Biochemist: The binder covers a surface made of β-strands and their adjoining loops on a lipocalin-like domain-containing protein from Pseudomonadota.

The target sequence is: MFFNTKPNPANFSRTLVGEWHADTLSGDVRGEITAIFNTDGSYMTRNQMEIRGVPADPVTQTGRYRVEAVDKHRFKLFTIDENGQPLSTTVRSFVDRNTMLNEVGRITFKRVEQAQQPLF

The starting design, a helical minibinder of 94 residues, is: MRERARRAIERIERKLDRKEEDADDEDKEAIEEMRAYLREFRAFVDDPAFSDPRVLAKLEEYLEELAEETEKDSPAAAREAVMGKYSKLRSRLA

The predicted pose of the binder on its target:
Amino acid sequence: MFFNTKPNPANFSRTLVGEWHADTLSGDVRGEITAIFNTDGSYMTRNQMEIRGVPADPVTQTGRYRVEAVDKHRFKLFTIDENGQPLSTTVRSFVDRNTMLNEVGRITFKRVEQAQQPLF
Amino acid sequence: MRERARRAIERIERKLDRKEEDADDEDKEAIEEMRAYLREFRAFVDDPAFSDPRVLAKLEEYLEELAEETEKDSPAAAREAVMGKYSKLRSRLA
Repeated sequence: MFFNTKPNPANFSRTLVGEWHADTLSGDVRGEITAIFNTDGSYMTRNQMEIRGVPADPVTQTGRYRVEAVDKHRFKLFTIDENGQPLSTTVRSFVDRNTMLNEVGRITFKRVEQAQQPLF
Repeated sequence: MRERARRAIERIERKLDRKEEDADDEDKEAIEEMRAYLREFRAFVDDPAFSDPRVLAKLEEYLEELAEETEKDSPAAAREAVMGKYSKLRSRLA
């Protein structure tokens, strides 16, 4: 049984690594977001929006990311597209190691657990 | 500047009001869906956490394009444009 380290500025980048899922609902617009951050600094997101049952086409974004601590609880996430052009800077925080907030849009991401099972 | 984005949203809303006067039920539904997306654009414009100037500039660009498309396109086509641009904005921020 491994003990979880609470997120802190020294581990924000490591804590971010993995797959995350968010469901959003604002007014009549519903969204579903998958975000994957890799140890090599690459990332991918896929978002699917809909309103009143009418879906928009999914949008997939890939690129690179960088993390910069702001304070004990928050960090900036910088994203860059495949051509090296900045996409956005957002402020994030971890509620715990499995729950991340994007302050822009007040989006809550939950970690998608990966099955890492030894044979027993 | 957020004010230009707010004015663009207001222009789009006025164009939708005019189109709705003569719209059939299907077009009225498309217009209401566009209004729902515009409310979400406004929520971002008014959100202090939404402060990246490059993203704000892109948002303003999208809204100006939507104002033109809303004027000249059918409600169904304009709805597709609003959905697409909103999805692209959210992708930048995801």

How should I read the comparisons?

Structural biologist: All structures and changes in binding here are predictions, not measurements. Each design is compared with the reference, the best design so far, which is initially the starting one.

Biochemist: What does R90F do, in the binder's fourth helix?

Structural biologist: Predicted affinity is about the same, so the reference stays. The arginine lies against target M49, while phenylalanine reaches the target's I33 and I107 as well. Binder A94 loses its contact with target T45. An aromatic ring seems to fit this nonpolar patch without bringing a net gain.

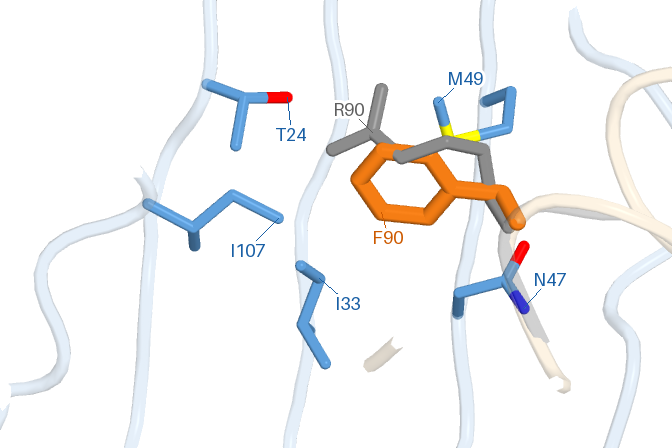
R90F near target I33, M49 and I107, with the old side chain in gray, the new one in orange and target residues in blue. The close-ups each come from a single predicted structure, whose polar contacts are dashed; a bond that most other predictions lack is treated as absent in the text.

Biochemist: And Y86I with S91H, in the same helix?

Structural biologist: That design ranks far worse. In the reference, Y86 rests on target M49 and S91 on target V59, but the variant has no reliable placement on the target. Isoleucine may be too short to replace the ring, or histidine too bulky for the serine's spot.

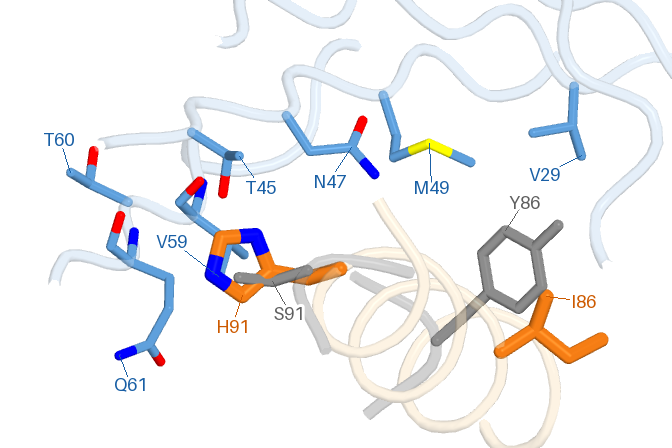
Y86I and S91H, with target residues including N47, M49 and V59.

Biochemist: What about A49N in a binder loop, with L93I near the C-terminus?

Structural biologist: The ranking is essentially unchanged, and neither is kept. Asparagine adds a hydrogen bond to the backbone of target E103 but gives up the alanine's contact with target V104. Isoleucine keeps a backbone hydrogen bond to target N102, while losing the one to target R92 and the packing on V104. Gains and losses may cancel.

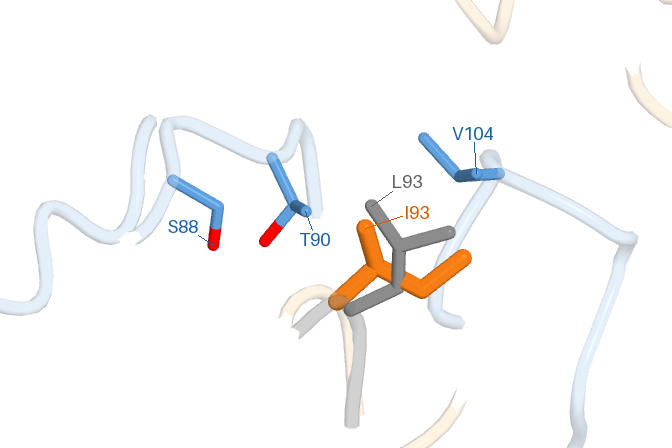
L93I beside target S88, T90 and V104.

Biochemist: How does A94L fare, at the binder's last residue?

Structural biologist: It is predicted to improve binding, and it becomes the reference. Alanine packs only against target T45. Leucine spans the target's I33, T45 and N47, preserving the backbone hydrogen bond to target R92. The larger nonpolar side chain probably covers strand surface that a methyl group cannot reach.

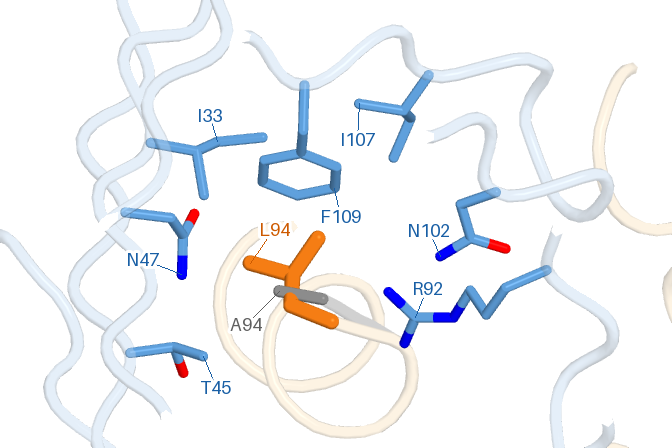
A94L among target I33, T45, N47 and R92.

Biochemist: What happens with G84Q, in the fourth helix?

Structural biologist: Predicted affinity hardly moves, and the glycine stays. Neither residue makes a lasting contact with the target, which probably explains the indifference. Elsewhere, binder F44 loses touch with target V104.

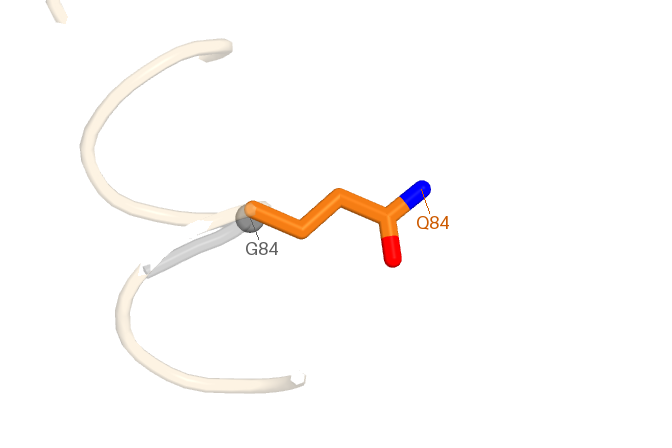
G84Q, with no target residue near enough to be drawn.

Biochemist: And S87D together with R92S, also in that helix?

Structural biologist: Predicted affinity is much lower, and the complex no longer has a dependable pose. In the reference, S87 only grazes the target around N47, V59 and the acidic D57. Binder R92 packs against target L87 and hydrogen-bonds through its backbone to target S88. Aspartate might be repelled by D57, and serine would give up the arginine's reach, but the two effects cannot be separated.

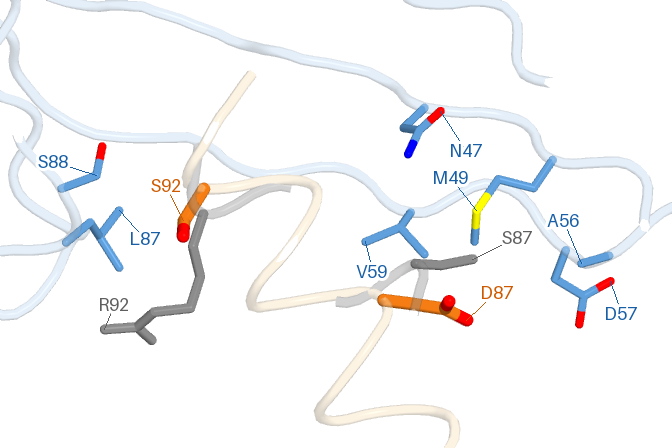
S87D and R92S, with target N47, D57, V59, L87 and S88.

Biochemist: What do E33I and E40L do, in the second helix?

Structural biologist: Predicted affinity increases, and this is the new reference. Binder E33 touches target I51, whereas the isoleucine touches both I51 and V54. At position 40, leucine loses the glutamate's hydrogen bond to target S26 but still packs on S26 and V29. Replacing charges with nonpolar groups plausibly suits these mostly hydrophobic neighbours, even though binder A36, Y37 and F44 each lose a contact. Neither mutation can be credited alone.

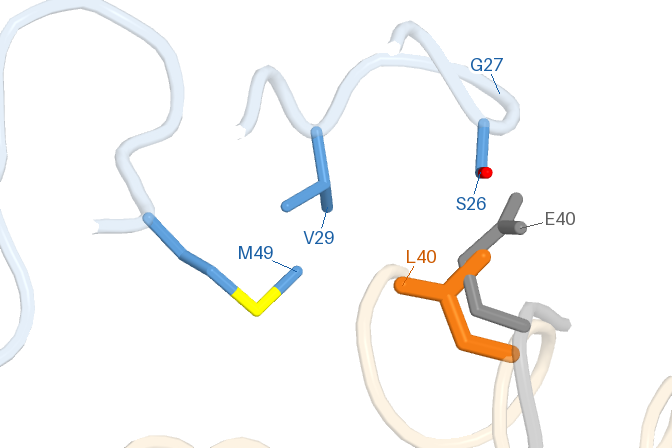
E40L next to target S26, V29 and M49.

Biochemist: Back in the fourth helix, what about K88F with R90S?

Structural biologist: The pair is predicted to impair binding severely. K88 only brushes target V59, and phenylalanine finds no steady partner. In this reference, R90 hydrogen-bonds to target T24 and lies across T24, N47 and M49, while serine makes just a hydrogen bond to N47. Contacts along the second helix shift too. The lost packing at 90 is a plausible cause, although K88F may contribute.

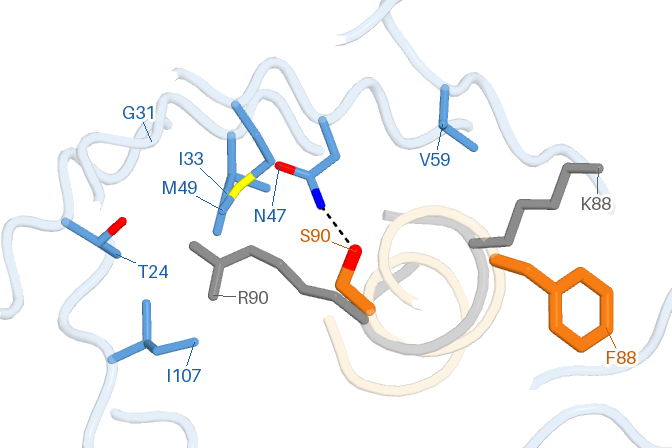
K88F and R90S, with target T24, N47, M49 and V59.

Biochemist: How do Y86R and R92Q turn out?

Structural biologist: They rank far below the reference, with no trustworthy pose from which to read new contacts. Y86R puts a charge where a ring meets target M49. R92Q shortens a side chain that packs on target L87 and hydrogen-bonds to its backbone. Either could be costly.

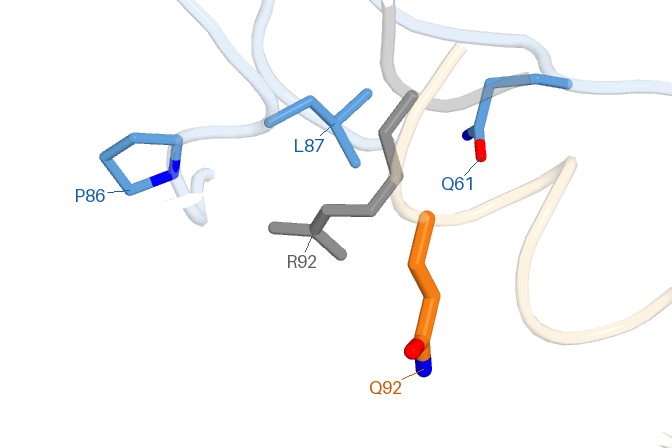
R92Q near target Q61, P86 and L87, with the variant laid onto the reference's pose.

Biochemist: What if L94A restores the original last residue?

Structural biologist: Predicted affinity decreases, so leucine stays. Alanine still touches target I33 and T45 and keeps the backbone hydrogen bond to target R92, but it misses N47. Binder L93 also loses target T90. Binder F44, D47 and A49 gain contacts on the target's E103 to G105 loop, apparently without compensating. This single reversal supports the value of leucine's extra bulk.

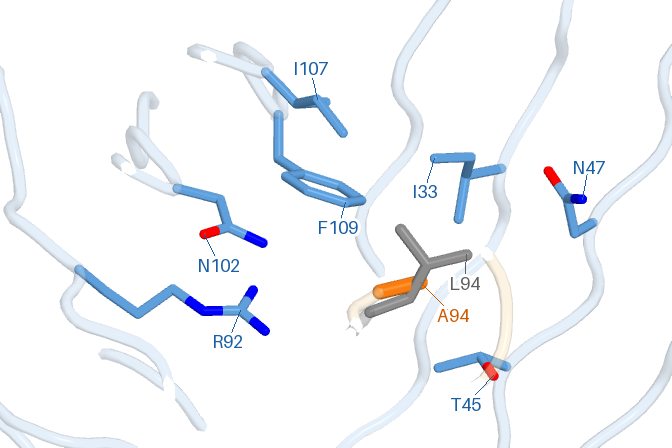
L94A among target I33, T45, N47 and R92.

Biochemist: And S87R combined with L94H?

Structural biologist: Predicted affinity falls a long way. Arginine trades the serine's backbone hydrogen bond with target N47 for packing on target A56 and V59 and a hydrogen bond to the backbone of D57. Histidine retains target I33 and T45 but loses N47 and the bond to target R92. Binder M83 also loses target V54, and R90 loses T24. The arginine may displace the helix, or the polar ring may be a poor substitute for leucine.

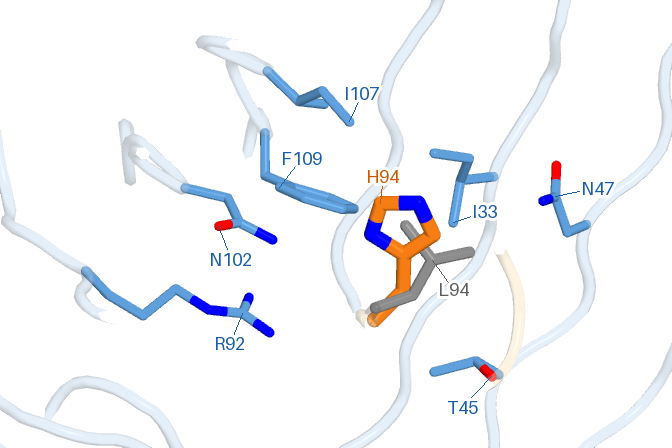
L94H beside target I33, T45, N47 and R92.

Biochemist: What about E29D in the second helix and M83W in the fourth?

Structural biologist: This design ranks much worse. Binder E29 forms a salt bridge with target R52, which the shorter aspartate does not maintain. M83 packs on target V54 and A56, while tryptophan keeps A56 and swaps V54 for M49. Binder I33 loses V54 too. Both mutations seem to loosen the hold on this target loop, so the blame cannot be assigned to one.

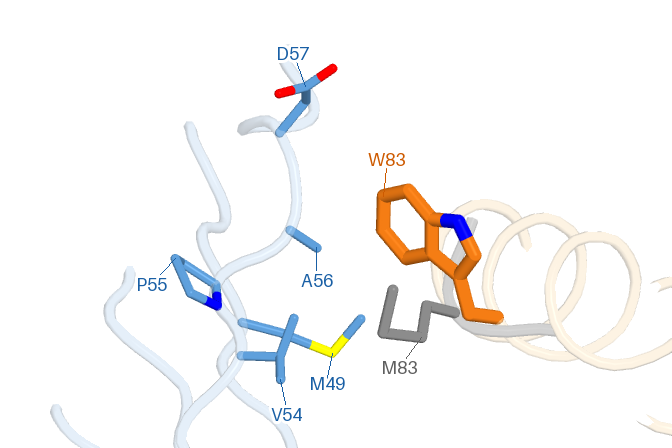
M83W with target M49, V54, P55 and A56.

Biochemist: How does the binder take R90E with R92P?

Structural biologist: Predicted affinity drops sharply, and the binder's placement becomes uncertain. The arginines they replace engage target T24, N47 and M49 from position 90, and target L87 and S88 from 92. Glutamate reverses a charge, while proline lacks a backbone NH and may distort the helix. All the designs that replace binder R92 lose a reliable pose, though each carries another mutation.

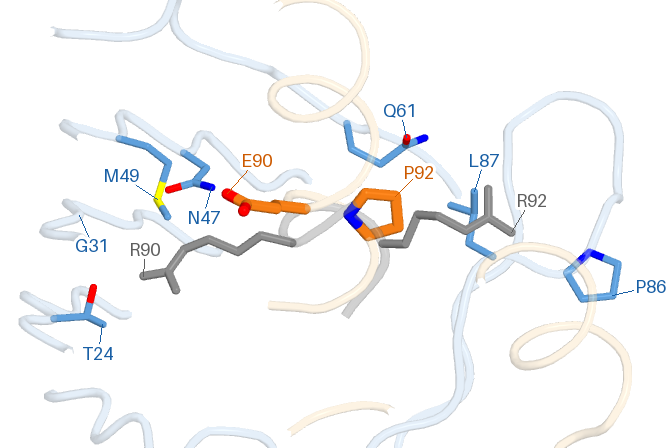
R90E and R92P, with target T24, N47, M49, P86 and L87.

Biochemist: What comes of F50L, in a binder loop, with L93I?

Structural biologist: The design ranks better and takes over as the reference. F50 only skims target V104, whereas leucine packs against it. Isoleucine at 93 keeps the leucine's contacts: packing on target T90 and V104, and backbone hydrogen bonds to target R92 and N102. A closer fit at 50 is the likelier explanation, but F50L is not isolated. Binder F44, D47 and A49 gain contacts nearby, though these also appear in designs that rank worse.

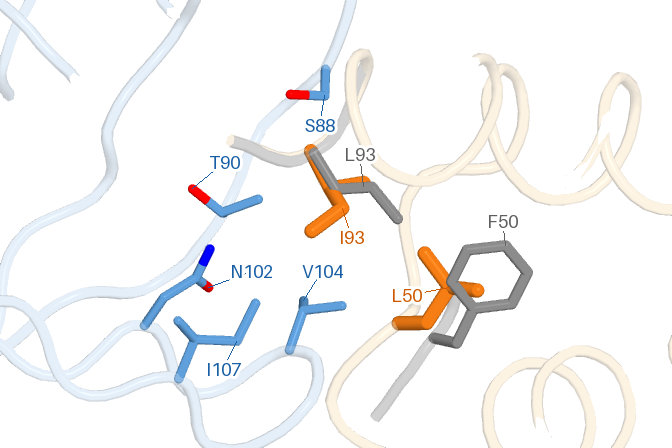
F50L and L93I around target S88, T90, N102 and V104.

Biochemist: And R90M on its own?

Structural biologist: There is no appreciable change in predicted affinity, so arginine is retained. Methionine keeps the contact with target M49 but loses N47 and T24, including the hydrogen bond. Taken with R90F, this suggests that a sizeable side chain against M49 matters more than the charge or that bond.

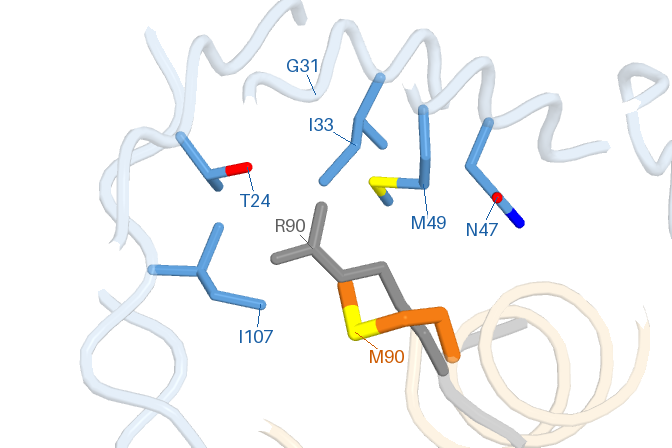
R90M near target T24, I33, N47 and M49.

Biochemist: What about D47L in a binder loop, with M83D?

Structural biologist: Together they are predicted to impair binding greatly. Leucine exchanges the aspartate's hydrogen bond to the backbone of target G105 for packing on V104, which binder F44 stops touching. M83 covers target V54, P55 and A56, but aspartate reaches only A56. A short, charged group probably suits that nonpolar stretch poorly, though the lost hydrogen bond may matter as well.

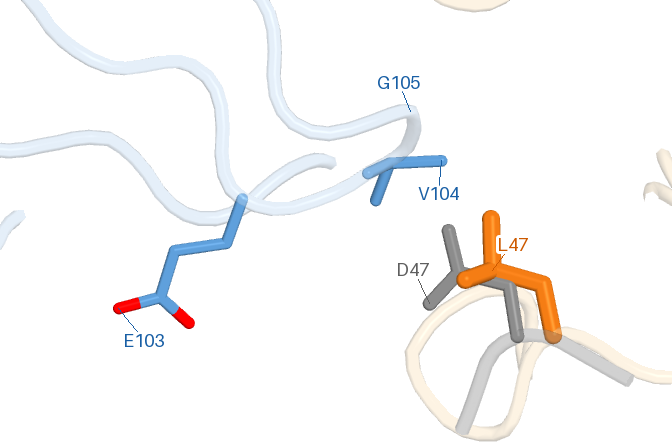
D47L beside target E103, V104 and G105.

Biochemist: Which design is best overall?

Structural biologist: The one carrying E33I, E40L, F50L, L93I and A94L. It ranks far better than the start, and its interface is predicted with confidence.

Its sequence is: MRERARRAIERIERKLDRKEEDADDEDKEAIEIMRAYLRLFRAFVDDPALSDPRVLAKLEEYLEELAEETEKDSPAAAREAVMGKYSKLRSRIL

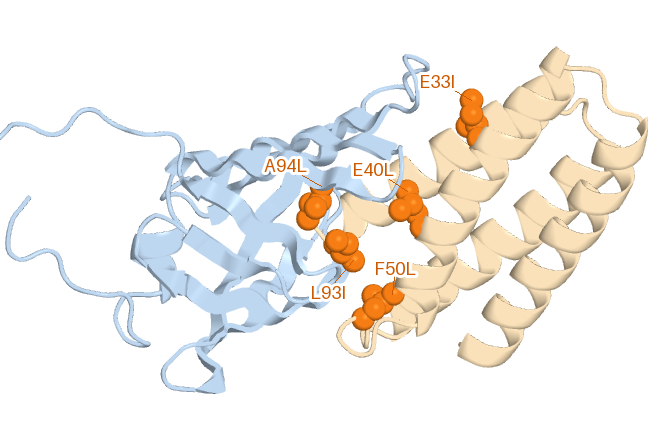
The whole final complex, with the target in pale blue, the binder in pale orange and side chains that differ from the start as orange spheres.

Biochemist: So what does this target want from a binder?

Structural biologist: The predictions favor aliphatic side chains on its exposed nonpolar patches. The best-supported case is leucine at binder position 94, over target I33, T45 and N47. Favored as pairs are binder I33 and L40, against target I51, V54 and V29, and binder L50 and I93, around target V104. Position 90 appears to need size, with arginine, phenylalanine or methionine all serving against target M49.

They also favor keeping binder M83 on the target's V54 to A56 stretch, Y86 on target M49 and R92 on target L87, with small serines at 87 and 91. The same goes for binder E29 paired with target R52, and binder D47 bonded to the backbone of target G105. That evidence comes from double mutations, so it is less certain for any one position. With the same caveat, the predictions argue against shrinking the fourth helix's large contact residues, enlarging its serines, or introducing acidic residues or proline on its binding face.